# Minibinder variants against a bacterial Pleckstrin homology domain-containing protein

Target, a bacterial Pleckstrin homology domain-containing protein: MGLLDSLLGNASEVNLEELADELGPILADNEELHLAYKLIRDMFVFTNKRLILIDKQGLTGKKVSYHSIPYKAITHFEVETAGRFDMDSELKLWISGQDKPLVKELKKGTDVVGIQKTIANFML

Starting minibinder: SSLMDRAIEAYEASPEAFAAEMDAIKDEVRAIVAPELAERFLDALDQLQSLFNAVAAAGGDDSPEDVERRRDQLEYTLYDLAYEYVQQQ

Predicted structure:
Amino acid sequence: MGLLDSLLGNASEVNLEELADELGPILADNEELHLAYKLIRDMFVFTNKRLILIDKQGLTGKKVSYHSIPYKAITHFEVETAGRFDMDSELKLWISGQDKPLVKELKKGTDVVGIQKTIANFML
Amino acid sequence: SSLMDRAIEAYEASPEAFAAEMDAIKDEVRAIVAPELAERFLDALDQLQSLFNAVAAAGGDDSPEDVERRRDQLEYTLYDLAYEYVQQQ
């Protein structure tokens, strides 16, 4: 039962020590990783200084985008649940200076509560 | 390594390796998943394999936005099916 179960388990869990080693070269002085949430192809990485959105792109995911968002640049955010029977949610982040929000689908099984609390904790 | 990692590694190795690995993944699904749900898994895997093969036939250059969108949709489908599988256990 491990093969298919791992599709869901691996999507939710992140090894912070491995991630810290991988991201170390691009971290600022005195910057430390605090939390990370892995989505299907995306990862939300929260440091003491910024939110880093890591997005694997293309057919094979070899191209990787790192989008750094200072917490002060997040003006507001919204989480909308797509109904009580479908626990899928949608996260919108409004970034200062941009007209349209960033939109991320949070599939059922994602720690939507944890993501909301974490954004609020670092933003406020 | 995940199911997607196995598929991608085989795809990058050779067409023969990719075909063999996709067959192996499908056989593993048939072995552990009930027939009705397995059929839906296999259909999604067939579509993923067809997408990868179509990109390879086109020269394997950039991954245009349309290819990336189809690939993402198929990954989301596999996630939903895996979620359904776990709920049935």
């Amino acid at each position: 039962m491990g093969l298919l179960d791992s599709l869901l388990g691996n999507a939710s869990e992140v090894n912070l020590e491995e991630l810290a080693d991988e991201l170390g070269p691009i971290l600022a002085d005195n910057e430390e990783l605090h939390l990370a949430y892995k989505l299907i192809r995306d990862m939300f990485v929260f440091t003491n200084k910024r939110l880093i959105l890591i997005d694997k792109q293309g057919l094979t995911g070899k191209k990787v985008s790192y989008h750094s968002i200072p917490y002060k640049a997040i003006t507001h955010f919204e989480v909308e649940t797509a109904g009580r029977f479908d626990m899928d949610s949608e996260l919108k982040l409004w970034i200062s200076g941009q007209d349209k929000p960033l939109v991320k689908e949070l599939k059922k099984g994602t720690d939507v509560v944890g993501i909301q609390k974490t954004i609020a904790n670092f933003m406020l | 390594s995940s199911l997607m990692d196995r598929a991608i590694e085989a795809y990058e190795a050779s067409p023969e390796a990719f075909a063999a690995e996709m067959d192996a993944i499908k056989d593993e699904v048939r072995a552990i998943v009930a027939p009705e749900l397995a059929e839906r898994f296999l259909d999604a895997l067939d579509q993923l394999q067809s997408l990868f093969n179509a990109v390879a036939a086109a020269g394997g250059d950039d991954s245009p936005e349309d290819v990336e969108r189809r690939r993402d949709q198929l990954e989301y489908t596999l996630y939903d099916l895996a979620y359904e599988y776990v709920q049935q256990q």

All structures, and every judgment of whether binding rose, fell or held, were computed rather than measured.

## 1. E68S/Y83F

E68S/Y83F, both in binder helix 4, gave no predicted change from the starting design, which remained the working design. Ser68 traded packing against target Gln57 for a hydrogen bond to the Gly58 backbone, while Phe83 kept the tyrosine's contacts with target Leu8 and Lys108. Elsewhere, binder Asp62 reached target Gly58, but binder Glu75 lost its salt bridge to target Arg41, so gains and losses may have cancelled.

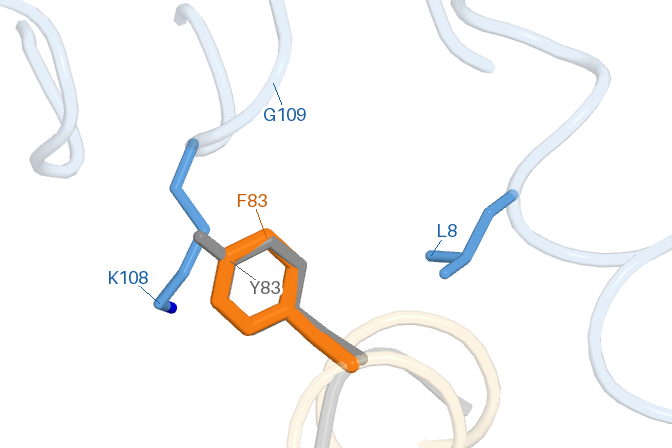
Y83F near target Leu8, Lys108 and Gly109, with the old side chain gray, the new one orange and target residues blue. Dashes in these pictures mark polar contacts in a single prediction; a bond that most other predictions lack is treated as absent in the text.

## 2. Y79H

Predicted binding after Y79H was weaker. In helix 4, Tyr79 had lain against target Leu8, Ile40, Lys107 and Lys108 and hydrogen-bonded to the Lys108 backbone. Histidine lost both interactions with Lys108, probably because it is too short to span the site.

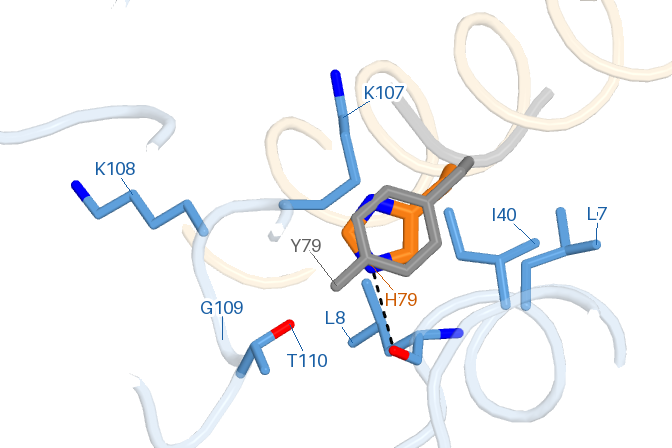
Y79H with target Leu8, Ile40, Lys107 and Lys108.

## 3. V33G/Y79D

The computed verdict on V33G/Y79D was a loss. Asp79 formed a salt bridge with target Lys107 but gave up the tyrosine's packing and hydrogen bond. Loop residue Val33 had only grazed target Leu4, and glycine made no lasting contact. The binder shifted, taking its Ile32 and Phe41 off Leu4. Ring loss plausibly contributed, although the mutations were not separated.

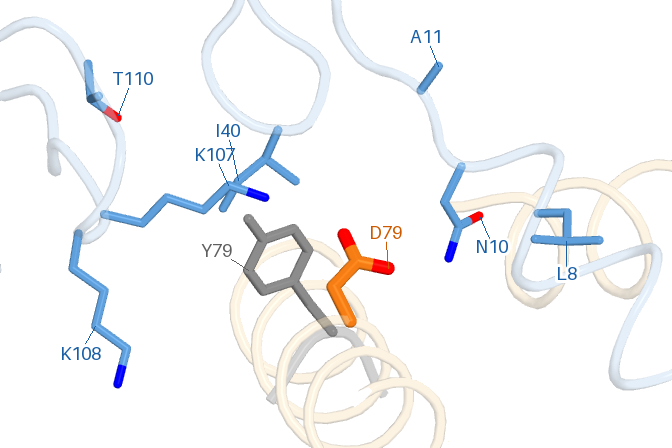
Y79D with target Leu8, Ile40, Lys107 and Lys108.

## 4. R71I

With R71I, the modelled hold on the target loosened. Isoleucine removed a like-charge pairing between helix 4 and target Arg41 and still touched target Leu59, but lost the hydrogen bond to that residue's backbone. The arginine's reach and hydrogen bond apparently outweighed the repulsion.

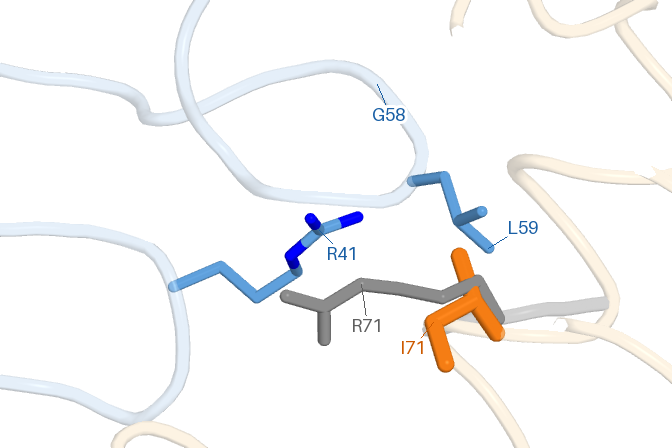
R71I with target Arg41, Gly58 and Leu59.

## 5. Y76D

Y76D was predicted to give a better binder and became the working design. Tyr76 in helix 4 had rested on target Ile40, whereas aspartate formed a salt bridge with target Arg41. Pairing with this exposed positive charge seemed to be worth more than the lost packing, even with the acidic target Glu105 nearby.

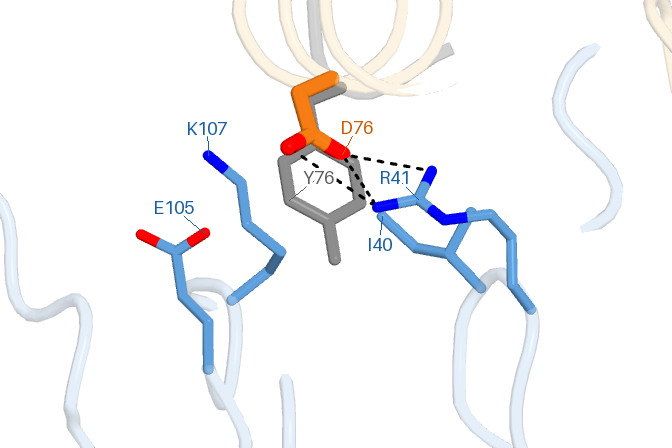
Y76D with target Ile40, Arg41, Glu105 and Lys107.

## 6. D72N/Y83F

D72N/Y83F was a predicted improvement and was carried forward. Asn72 replaced a salt bridge to target Arg41 with a hydrogen bond, perhaps easing the crowding of negative charge beside binder Glu75 and Asp76. Phe83 kept the contact with target Lys108 and added Leu8, Phe85 and Asp86, a partly hydrophobic patch that may suit a ring without a hydroxyl. Y83F had been part of a neutral pair in variant 1, so neither mutation could be credited alone.

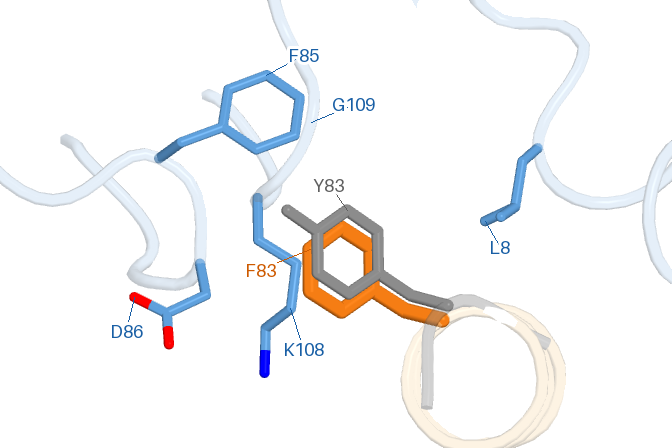
Y83F with target Leu8, Phe85, Asp86 and Lys108.

## 7. I25P/E68I/E75Q

Binding after I25P/E68I/E75Q was computed to be far weaker. Gln75 reduced the salt bridge with target Arg41 to a hydrogen bond. Ile68 lost the contact with target Gln57 and the hydrogen bond to the Gly58 backbone. Pro25, like the isoleucine, scarcely reached target Leu3, but proline may have distorted helix 2. Any of these could have contributed.

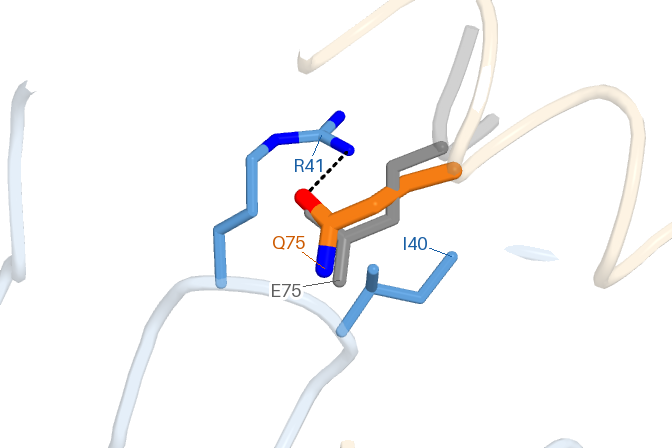
E75Q with target Ile40 and Arg41.

## 8. F52L/R71S/F83M

For F52L/R71S/F83M, the predicted verdict was a large loss. Leu52 in helix 3 still met target Leu59, but Ser71 hardly reached it and lost the backbone hydrogen bond. Binder Tyr11 and Leu51 also left Leu59, suggesting that the pocket around it had loosened. Met83 gained target Gly109 but lost Phe85 and Asp86.

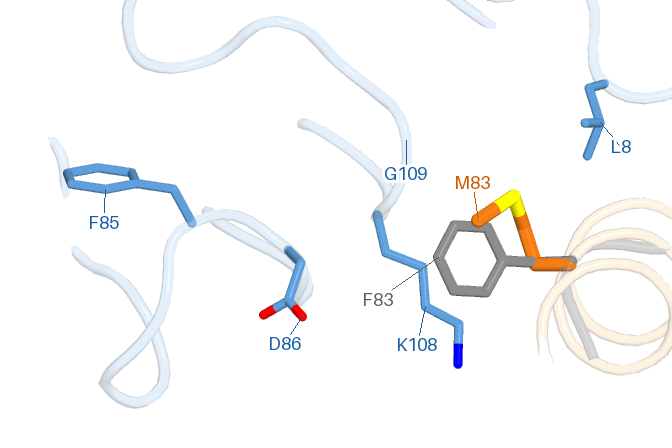
F83M with target Leu8, Phe85, Asp86, Lys108 and Gly109.

## 9. Y11Q/Y79K/Y85F

With Y11Q/Y79K/Y85F, the predicted hold loosened sharply, and the binder could not be placed reliably. Tyr11 in helix 1 had covered target Leu59 and Thr60, Tyr85 had touched target Leu4, and Tyr79 had bridged a broad site including target Lys107 and Lys108. Losing the rings at 11 and 79 and bringing a lysine toward those lysines were plausible causes, but no new contacts could be assessed.

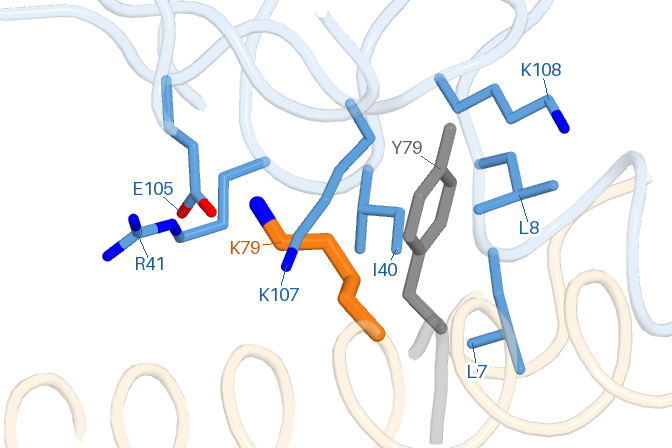
Y79K with target Leu8, Ile40, Lys107 and Lys108.

## 10. Q47E/S63Y/D66S

Q47E/S63Y/D66S likely made a better binder, by prediction, and became the working design. In the loop before helix 4, Ser63 had only brushed target Lys63. Tyrosine lay against target Leu59 and hydrogen-bonded to its backbone, while binder Leu51 and Val67 left that leucine. Positions 47 and 66 had no persistent target contact before or after. Tyr63 was thus the most evident explanation, though it was not tested alone.

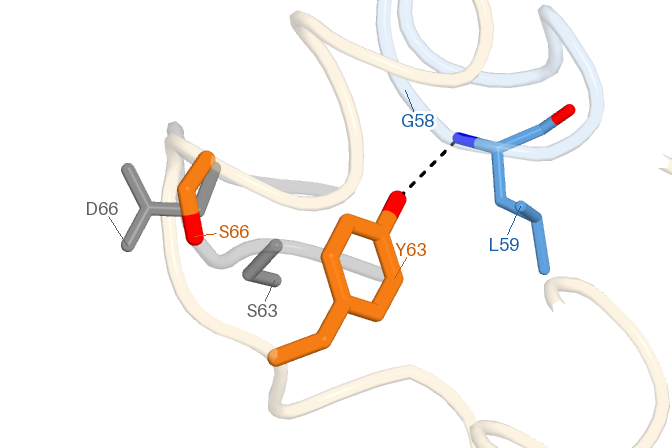
S63Y and D66S near target Gly58 and Leu59, with the old binder laid onto the new pose.

## 11. A19S

A19S brought no predicted change from the working design and was not kept. Neither residue at this helix 2 position engaged the target. Binder Phe83 lost its contact with target Phe85, without evident cost.

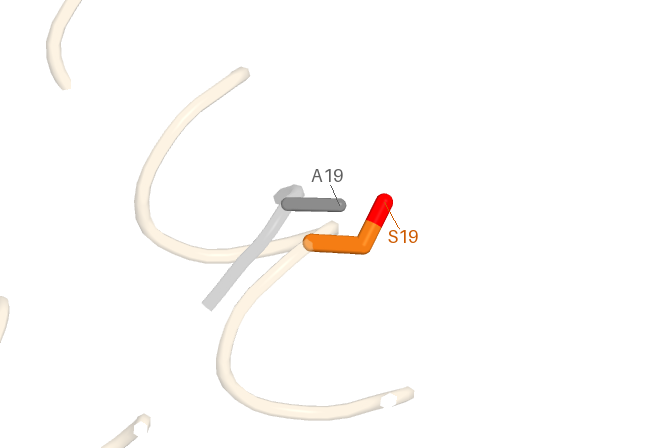
A19S, with no target residue close enough to be drawn.

## 12. F41I

Expected binding after F41I was about the same, and the working design stood. Phe41 in helix 3 had skimmed target Leu7, and isoleucine skimmed Leu4 instead. Such marginal contact probably left little to gain or lose.

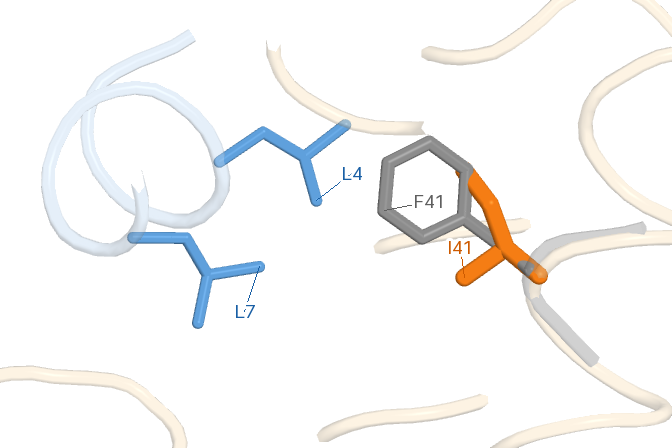
F41I with target Leu4 and Leu7.

## 13. E75Y/D76N/F83W

The modelled verdict on E75Y/D76N/F83W was a large loss. Tyr75 still lay against target Ile40 and Arg41, but both salt bridges from positions 75 and 76 to Arg41 disappeared, as did the hydrogen bond from binder Asn72. Trp83 kept the phenylalanine's contacts and added target Gly109. Neither this nor new backbone hydrogen bonds from helix 1 to target Ser6 and Leu7 appeared to compensate for the lost charge pairing.

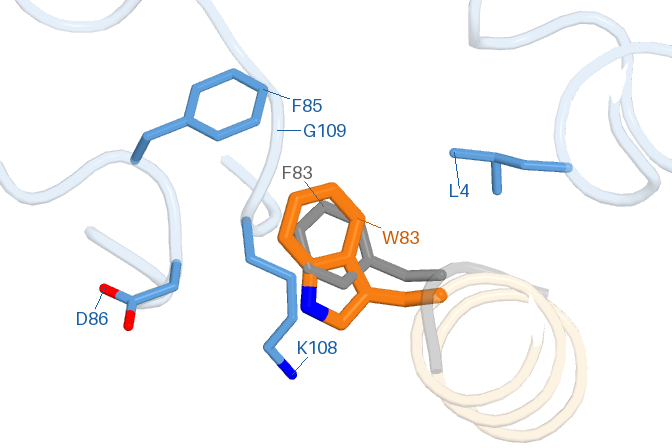
F83W with target Phe85, Asp86, Lys108 and Gly109.

## 14. F41I/S50D

With F41I/S50D, the computed hold was essentially unchanged, and neither mutation was retained. Ile41 again lay at the fringe of target Leu4. Position 50, also in helix 3, had no stable target contact as serine or aspartate, which probably explained why the charge was tolerated.

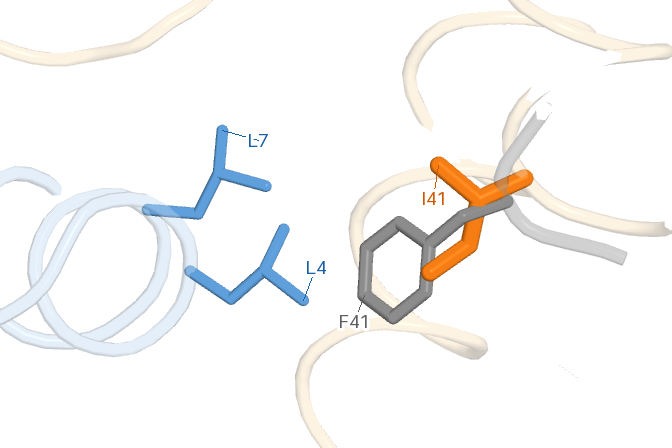
F41I beside target Leu4 and Leu7.

## 15. I8V/F41I/Q49E

I8V/F41I/Q49E was predicted to be on par with the working design and was not adopted. The smaller Val8 in helix 1 preserved packing on target Thr60, Ile41 remained peripheral, and position 49 stayed out of the interface. The salt bridge from binder Glu12 to target Lys62 was lost, suggesting that it mattered little.

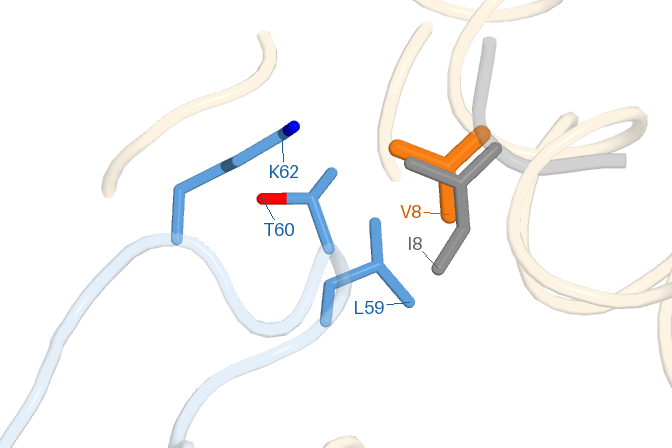
I8V with target Leu59, Thr60 and Lys62.

## 16. E68Y/E75Y/F83Y

E68Y/E75Y/F83Y was a large predicted regression. Tyr68 touched target Gly58 without the glutamate's backbone hydrogen bond. Tyr75 left target Ile40 and Arg41 for Leu8, giving up the salt bridge, and Tyr83 retained only target Lys108. The added rings apparently could not replace the acidic side chains, although individual effects were unresolved.

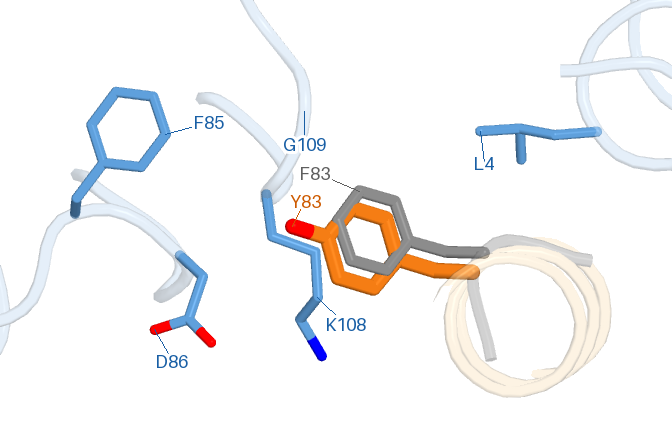
F83Y with target Phe85, Asp86, Lys108 and Gly109.

## 17. F52R

Predicted binding after F52R was far weaker, and no reliable binding mode emerged. Phe52 had packed against target Leu59, so arginine presumably put a charge into the hydrophobic pocket that received this leucine.

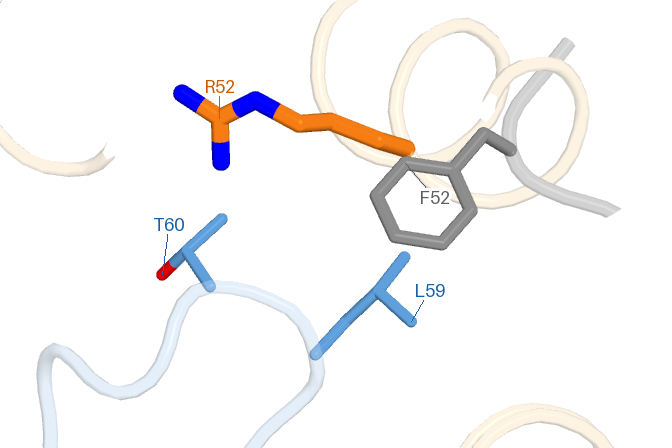
F52R with target Leu59 and Thr60.

## Final design and target preferences

The best design was variant 10, which combined Y76D, D72N/Y83F and Q47E/S63Y/D66S. It had a confidently modelled interface and was predicted to bind far better than the start.

Final sequence: SSLMDRAIEAYEASPEAFAAEMDAIKDEVRAIVAPELAERFLDALDELQSLFNAVAAAGGDDYPESVERRRNQLEDTLYDLAFEYVQQQ

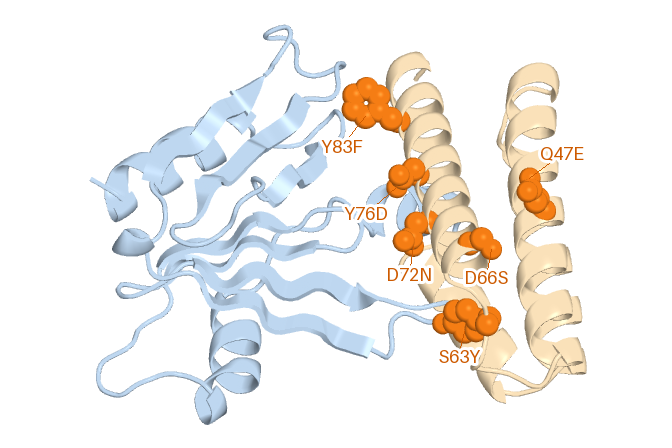
The final complex, with the target pale blue, the binder pale orange and side chains that differ from the start as orange spheres.

The predictions favored a hydrophobic pocket for target Leu59, lined by binder Tyr11, Phe52, Val55 and Tyr63. They also favored side chains that could hydrogen-bond to the backbone of that target loop: binder Tyr63, Glu68 and Arg71.

Along helix 4, they favored acidic residues at 75 and 76 facing target Arg41, with a polar residue at 72. Tyrosine was preferred at 79, spanning target Ile40, Lys107 and Lys108, while binder Asp80, never varied, paired with both lysines. The best designs had phenylalanine at 83, although its effect was never isolated. Binder positions 8, 19, 41, 49 and 50 tolerated the substitutions tried.

The predictions argued against a charge at 52, a shorter side chain at 71 and replacement of Tyr79. On evidence from combined mutations only, they also disfavored removing the negative charge at 75.